# Designing a minibinder against thioredoxin

A tryptophan sits just ahead of thioredoxin's Cys-Gly-Pro-Cys redox motif, offering a broad ring for a binder to rest against. The target here is a thioredoxin from the PVC group of bacteria, and the binder is a 94-residue helical protein.

Target sequence: MLKEVKTNEEFESAIANGHVLVDFWAPWCGPCRMMGETIANEILPQMPELTVVKVNVDEAPVLASRFGVMSIPTLLCFSNGQKVAEFVGVTSAQEIKNAF

Starting binder: NEVEKELEEFFREAQELLRLIKKYGFDRNDVEVFSFIIRLNSIINYLEQLLKLKDSENYEERHREVLREYRDYFNELFREAREFIRRELRRQRQ

Predicted structure:
């Protein structure tokens, strides 16, 4: 499942349970589009229970600030509401899957 | 070539704007400051990576595509960042 979130309330609800991959991105970011393709084509088909939360940093700067995101793409991995990994930059599907 | 030169100019401008924000010590807890930092830093990283590909087989078409899609966005962001810096410096002097 893939969700776009903009507010702290939406974010907290989205990460509360299960495995969640948070993708901080923006439309102008070519590497972010590569990361999105990897998520859609290589990760989600093999992890259908994974929730992907997309955070557009142009539309939700407060969320990016809250997590100290200094560049994009940046990925946060949550399991049952707890952050279990963080990746800065384009990251392989295998590394991301291994974080869960 | 002209496309690469324009990308290099955007790269240098983004670097200069980020340097000014850091030089003048703007409060990183300010959401507006933070938003400029993340966007400028990400653009710097992307353009640096893109410019390293200039020896690749299809680099010119990739460079043209980036300019076609994002030239206006880069220009608007840089204008906004310059105005923000100017306003913050004026506020500090009052």
């Amino acid at each position: 499942m893939l969700k776009e979130v903009k507010t702290n309330e939406e974010f907290e609800s989205a990460i509360a349970n299960g495995h969640v991959l948070v993708d901080f991105w923006a439309p102008w970011c070519g590497p972010c589009r590569m990361m999105g393709e990897t998520i859609a084509n290589e990760i989600l088909p093999q992890m259908p229970e994974l929730t992907v939360v997309k955070v557009n940093v142009d539309e939700a700067p407060v969320l990016a600030s809250r997590f100290g995101v200094m560049s994009i793409p940046t990925l946060l991995c949550f399991s049952n509401g707890q952050k279990v990994a963080e990746f800065v930059g384009v990251t392989s599907a295998q590394e991301i899957k291994n974080a869960f | 070539n002209e496309v690469e030169k324009e990308l290099e100019e955007f790269f240098r401008e983004a670097q200069e704007l980020l340097r000014l924000i850091k030089k003048y010590g703007f409060d990183r807890n300010d959401v507006e400051v933070f938003s400029f930092i993340i966007r400028l830093n990400s653009i710097i990283n992307y353009l640096e990576q893109l410019l390293k590909l200039k020896d690749s087989e299809n680099y010119e078409e990739r460079h043209r595509e980036v300019l076609r899609e994002y030239r206006d966005y880069f220009n608007e962001l840089f204008r906004e960042a310059r105005e923000f810096i100017r306003r913050e410096l004026r506020r500090q002097r009052q």

All structures and binding outcomes here are computed predictions, not laboratory measurements.

Each candidate alters the current lead, initially the starting binder, and replaces it only if predicted binding improves. Target residues are labelled as such, and all others are the binder's.

## Candidate 1

Q: Tyr70, in helix 3, packs against target Pro27 and Trp28 and hydrogen-bonds to the target's Pro27 backbone and Arg33. What is the verdict on asparagine in its place?

A: Indifferent: predicted binding hardly changes. Asn70 only grazes target Trp28, so the tyrosine's contacts appear dispensable.

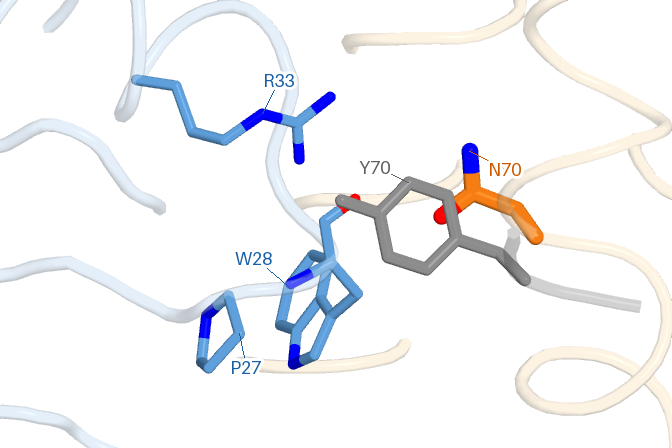
Asparagine (orange) in place of Tyr70 (gray), with target Pro27, Trp28 and Arg33 (blue). Here and below, any dashes link polar atoms that lie close in one sampled model; the description keeps to bonds found in a majority of the models.

## Candidate 2

Q: In helix 2, Val31 rests on target Pro61 and Val62, while Ser42 packs against target Trp28 and Ile72 and hydrogen-bonds to the latter's backbone. Would you keep leucine in place of Val31 with histidine in place of Ser42?

A: Drop them; predicted binding suffers. No reliable bound arrangement emerges. Histidine may crowd a spot suited to serine, though the changes are not tested separately.

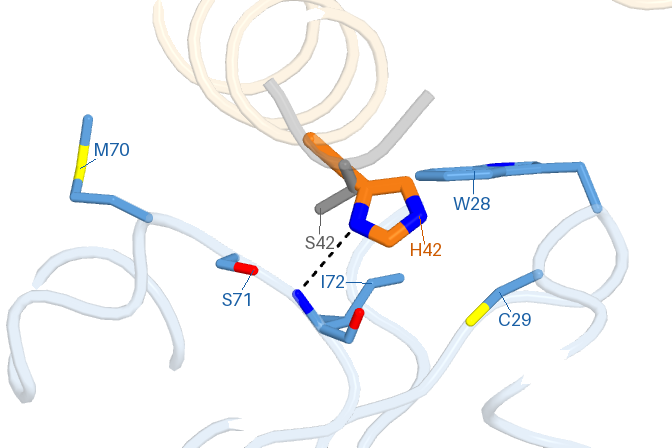
Histidine in place of Ser42, near target Trp28, Ser71 and Ile72.

## Candidate 3

Q: Tyr46, in helix 2, lies against target Pro31, and nearby Gln49 has no lasting target contact. Would you regret ordering threonine in place of Val31, leucine in place of Tyr46 and glutamate in place of Gln49?

A: Probably; predicted binding gets worse. The binder's placement becomes uncertain. Aromatic rings stack well on proline, so losing the tyrosine is one possible cause.

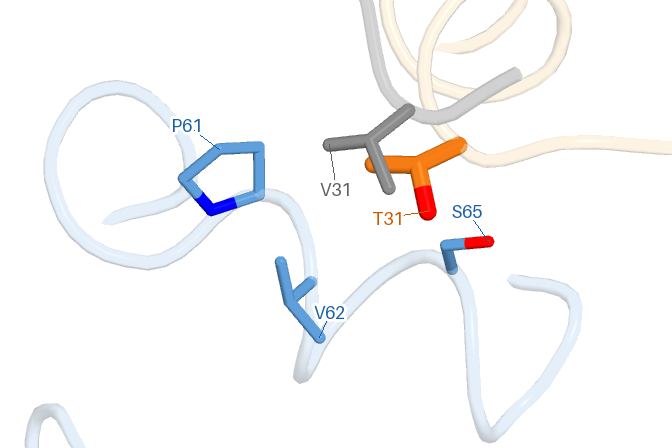
Threonine in place of Val31, near target Pro61, Val62 and Ser65.

## Candidate 4

Q: Ile37, in helix 2, brushes target Met70. With valine in place of Ile37 and leucine in place of Tyr46, is binding tighter than the current lead's?

A: No, it is predicted to be less tight. Again there is no dependable complex. Leu46 is shared with the previous candidate, which raises suspicion without isolating it.

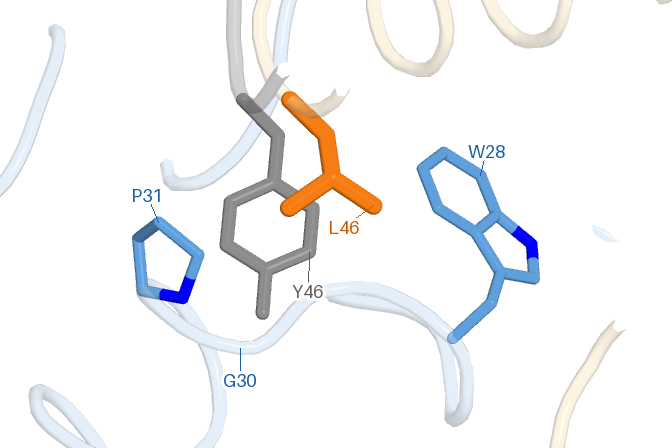
Leucine in place of Tyr46, near target Trp28, Gly30 and Pro31.

## Candidate 5

Q: Arg39, in helix 2, lies against target Trp28, as does Ser42. Is lysine in place of Arg39, with proline in place of Ser42, bad news?

A: Yes, modelled binding suffers. The docking is unresolved. Proline may distort the helix and cannot supply serine's hydroxyl, although lysine could also contribute.

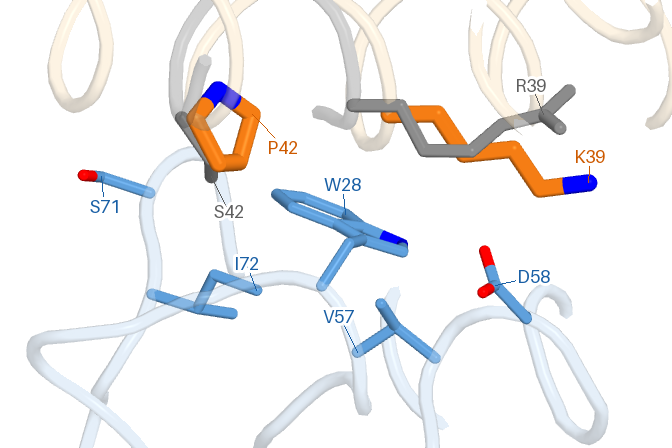
Lysine in place of Arg39 and proline in place of Ser42, near target Trp28, Asp58 and Ile72.

## Candidate 6

Q: Phe34, in helix 2, covers target Ala64, Ser65, Gly68, Val69 and Met70, and Val31 meets target Pro61 and Val62. Is binding better with tryptophan in place of Val31 and serine in place of Phe34?

A: No, the prediction is about the same. Trp31 keeps valine's partners, while Ser34 reaches only target Ser65. Either the phenyl ring matters little or tryptophan offsets its loss.

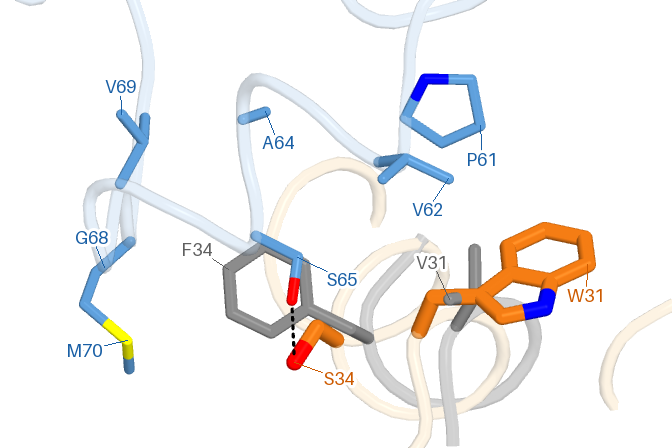
Tryptophan in place of Val31 and serine in place of Phe34, near target Pro61, Val62 and Ser65.

## Candidate 7

Q: Ser35, in helix 2, skims target Pro61. Tyr73, in helix 3, packs on target Trp28 and hydrogen-bonds to it and target Asp58. What is the verdict on aspartate in place of Ser35, leucine in place of Tyr46 and lysine in place of Tyr73?

A: Unfavorable: weaker predicted binding. No trustworthy arrangement is found. Removing rings from both target Pro31 and Trp28 may cost too much packing.

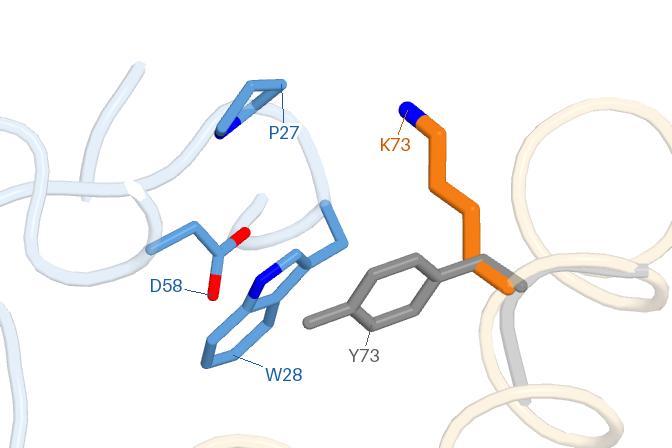
Lysine in place of Tyr73, overlaid on the earlier design's pose, near target Pro27, Trp28 and Asp58.

## Candidate 8

Q: Phe34, Tyr46 and Tyr73 face the target's Ala64–Met70 stretch, Pro31 and Trp28, respectively. Would you keep leucine in place of Phe34, alanine in place of Tyr46 and valine in place of Tyr73?

A: Drop them; computed binding declines. The binder has no clear position, suggesting that greasy side chains alone cannot replace this set of rings.

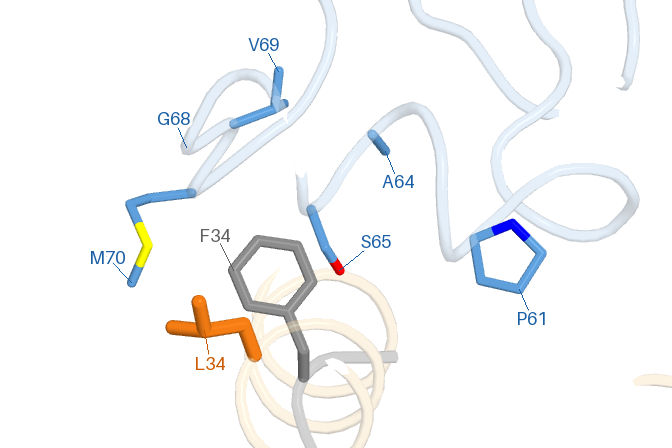
Leucine in place of Phe34, near target Ala64, Ser65 and Met70.

## Candidate 9

Q: Would you regret ordering just valine in place of Phe34, the ring spanning the target's Ala64–Met70 stretch?

A: Not really; predicted binding is essentially unchanged. Val34 touches only target Ser65. This single change suggests that the ring's broad contact adds little.

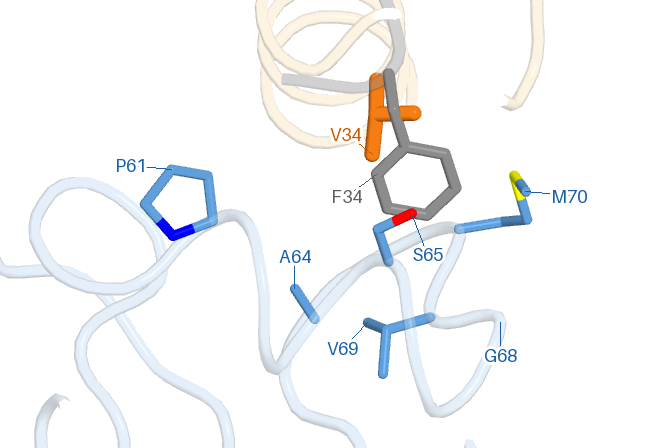
Valine in place of Phe34, near target Ala64, Ser65 and Met70.

## Candidate 10

Q: Tyr46 meets target Pro31, and Tyr73 meets target Trp28 and Asp58. Does valine in place of Tyr46, with asparagine in place of Tyr73, tighten binding?

A: No, it is expected to loosen. The complex is poorly defined. Lost aromatic packing is a likely reason, but the two positions' shares are unknown.

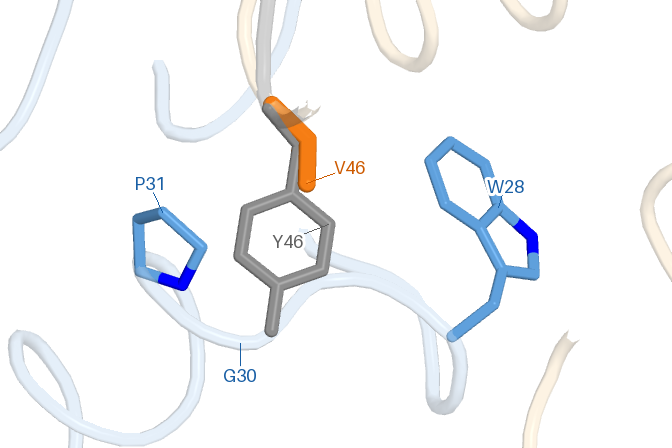
Valine in place of Tyr46, near target Trp28, Gly30 and Pro31.

## Candidate 11

Q: Binder Arg28, in a loop, grazes target Met70, and Tyr46 rests on target Pro31. Is leucine in place of Arg28, with tryptophan in place of Tyr46, bad news?

A: No, good news: predicted binding rises, and this becomes the current lead. Trp46 covers target Gly30 as well as Pro31, while Leu28 makes no consistent contact. Ser42 gains packing on target Ser71, and Tyr73 loses its hydrogen bond to target Trp28. The wider ring plausibly helps, though it is not tested alone.

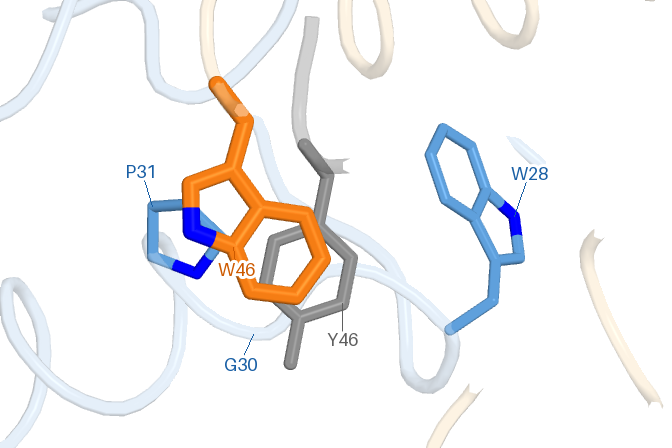
Tryptophan in place of Tyr46, near target Trp28, Gly30 and Pro31.

## Candidate 12

Q: Asn45, in helix 2, hydrogen-bonds to target Ser71. In helix 3, Glu69 forms a salt bridge with target Arg33, and Tyr70 now hydrogen-bonds to the target's Arg33 and Gly30 backbone. Is binding better with glutamine in place of Asn45, asparagine in place of Glu69 and histidine in place of Tyr70?

A: No, modelled binding is about the same, so the lead stays. Gln45 keeps the hydrogen bond, Asn69 loses contact, and His70 packs on target Trp28. Phe34 picks up target Gly68 and Val69. The links to target Arg33 seem optional.

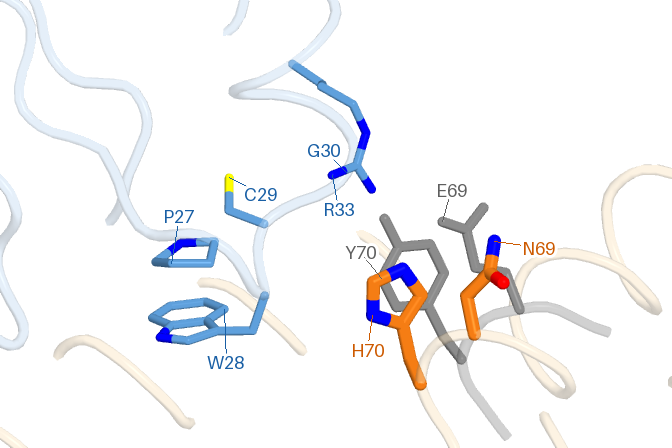
Asparagine in place of Glu69 and histidine in place of Tyr70, near target Trp28, Gly30 and Arg33.

## Candidate 13

Q: Ser35 has no persistent target contact in the current lead. What is the verdict on arginine in its place?

A: Favorable: stronger predicted binding, and a new lead. Arg35 forms a salt bridge with target Asp58 and hydrogen-bonds to its backbone, while Ile38 gains packing on target Ser71. The long, positive side chain probably reaches a partner that serine cannot.

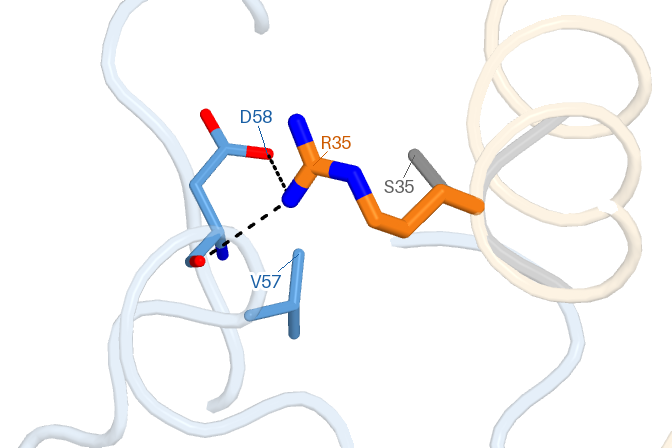
Arginine in place of Ser35, near target Val57 and Asp58.

## Candidate 14

Q: Trp46 covers target Gly30 and Pro31. Would you keep glutamine in its place?

A: Drop it; predicted binding falls sharply. Gln46 retains only target Pro31, and Ile37 loses its packing on target Met70. A narrow, polar side chain apparently cannot replace the flat ring.

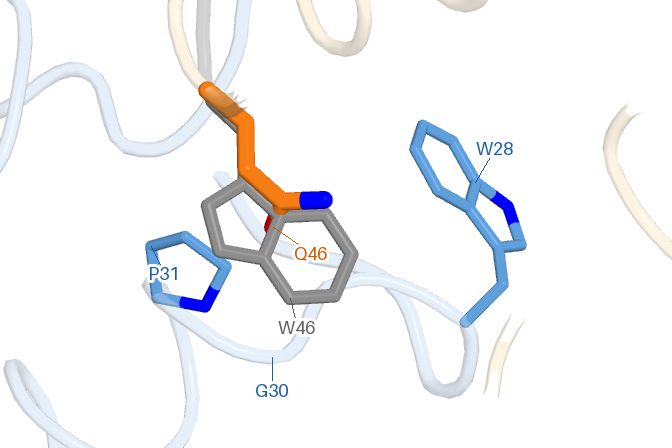
Glutamine in place of Trp46, near target Trp28, Gly30 and Pro31.

## Candidate 15

Q: Tyr70 currently packs against target Trp28 and Gly30. Would you regret ordering threonine in its place?

A: Not really; computed binding holds level, and the lead stays. Thr70 scarcely reaches target Trp28, but Tyr73 regains its hydrogen bond there and Arg35 adds packing on target Pro61. Position 70 again looks tolerant.

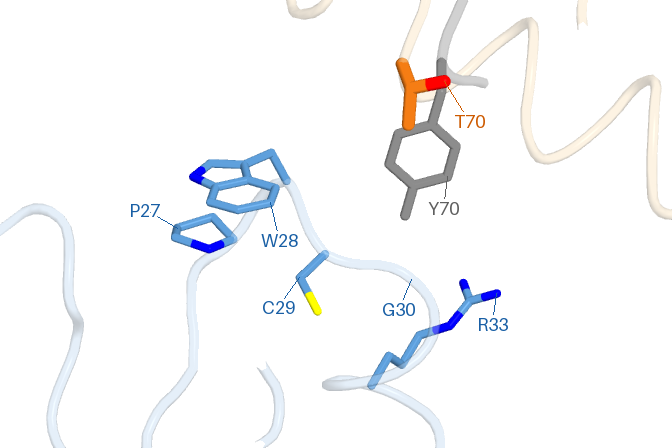
Threonine in place of Tyr70, near target Trp28, Gly30 and Arg33.

## Candidate 16

Q: Does aspartate in place of Trp46, over target Gly30 and Pro31, give tighter binding than the current lead?

A: No, predicted binding is far weaker. No convincing complex forms. A short, charged side chain likely covers this nonpolar patch poorly and is costly to strip of water.

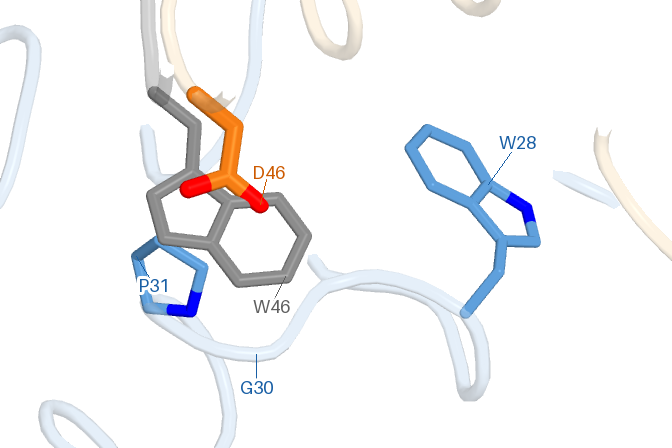
Aspartate in place of Trp46, near target Trp28, Gly30 and Pro31.

## Candidate 17

Q: Arg35 pairs with target Asp58, Ile37 rests on target Met70, and Ile38, also in helix 2, packs against target Val57, Val69, Met70 and Ser71. Is it bad news to put glutamate in place of Arg35, valine in place of Ile37 and leucine in place of Ile38?

A: No, good news: predicted binding rises, and this takes the lead. Glu35 packs on target Pro61, Val37 and Leu38 keep their predecessors' partners, and Arg39 takes over the salt bridge to target Asp58. Phe34 gains target Met70 and Ile43 gains target Trp28, while Ser42 loses target Ser71. Helix 2 may sit more snugly, but no single change can be credited.

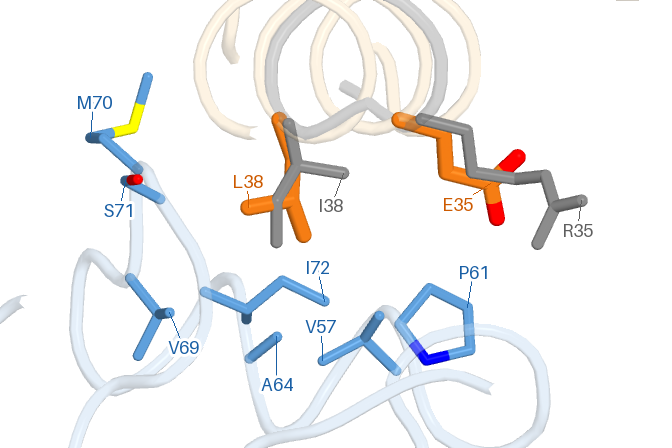
Glutamate in place of Arg35 and leucine in place of Ile38, near target Val57, Pro61, Val69 and Met70.

## What this target wants

The best design is candidate 17, which carries Leu28, Glu35, Val37, Leu38 and Trp46. Its interface is confidently modelled, and it is predicted to bind far better than the starting binder.

Final binder: NEVEKELEEFFREAQELLRLIKKYGFDLNDVEVFEFVLRLNSIINWLEQLLKLKDSENYEERHREVLREYRDYFNELFREAREFIRRELRRQRQ

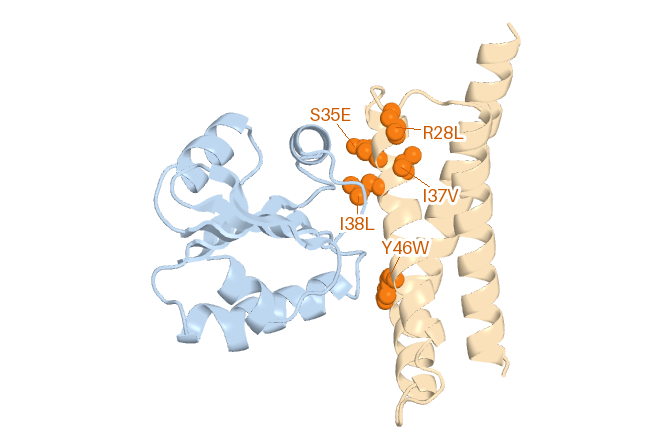
The final complex, with the target pale blue, the binder pale orange and side chains that differ from the start as orange spheres.

Helix 2 carries most of the interface. The predictions most clearly favor a large aromatic at binder position 46, with tryptophan covering target Gly30 and Pro31. They also favor an arginine within reach of target Asp58, from position 35 or 39.

The best model has aliphatic side chains at 37 and 38 against the target's Met70 region, and Arg39, Ser42, Ile43 and Tyr73 around target Trp28. Small or polar residues at 41, 42 and 45 hydrogen-bond along the target's Met70–Ile72 loop. Positions 34, 69 and 70 appear more forgiving.

The predictions argue against glutamine or aspartate at 46. Aliphatic residues at 46, histidine or proline at 42, and loss of Tyr73 also look risky, although those appear only alongside other changes.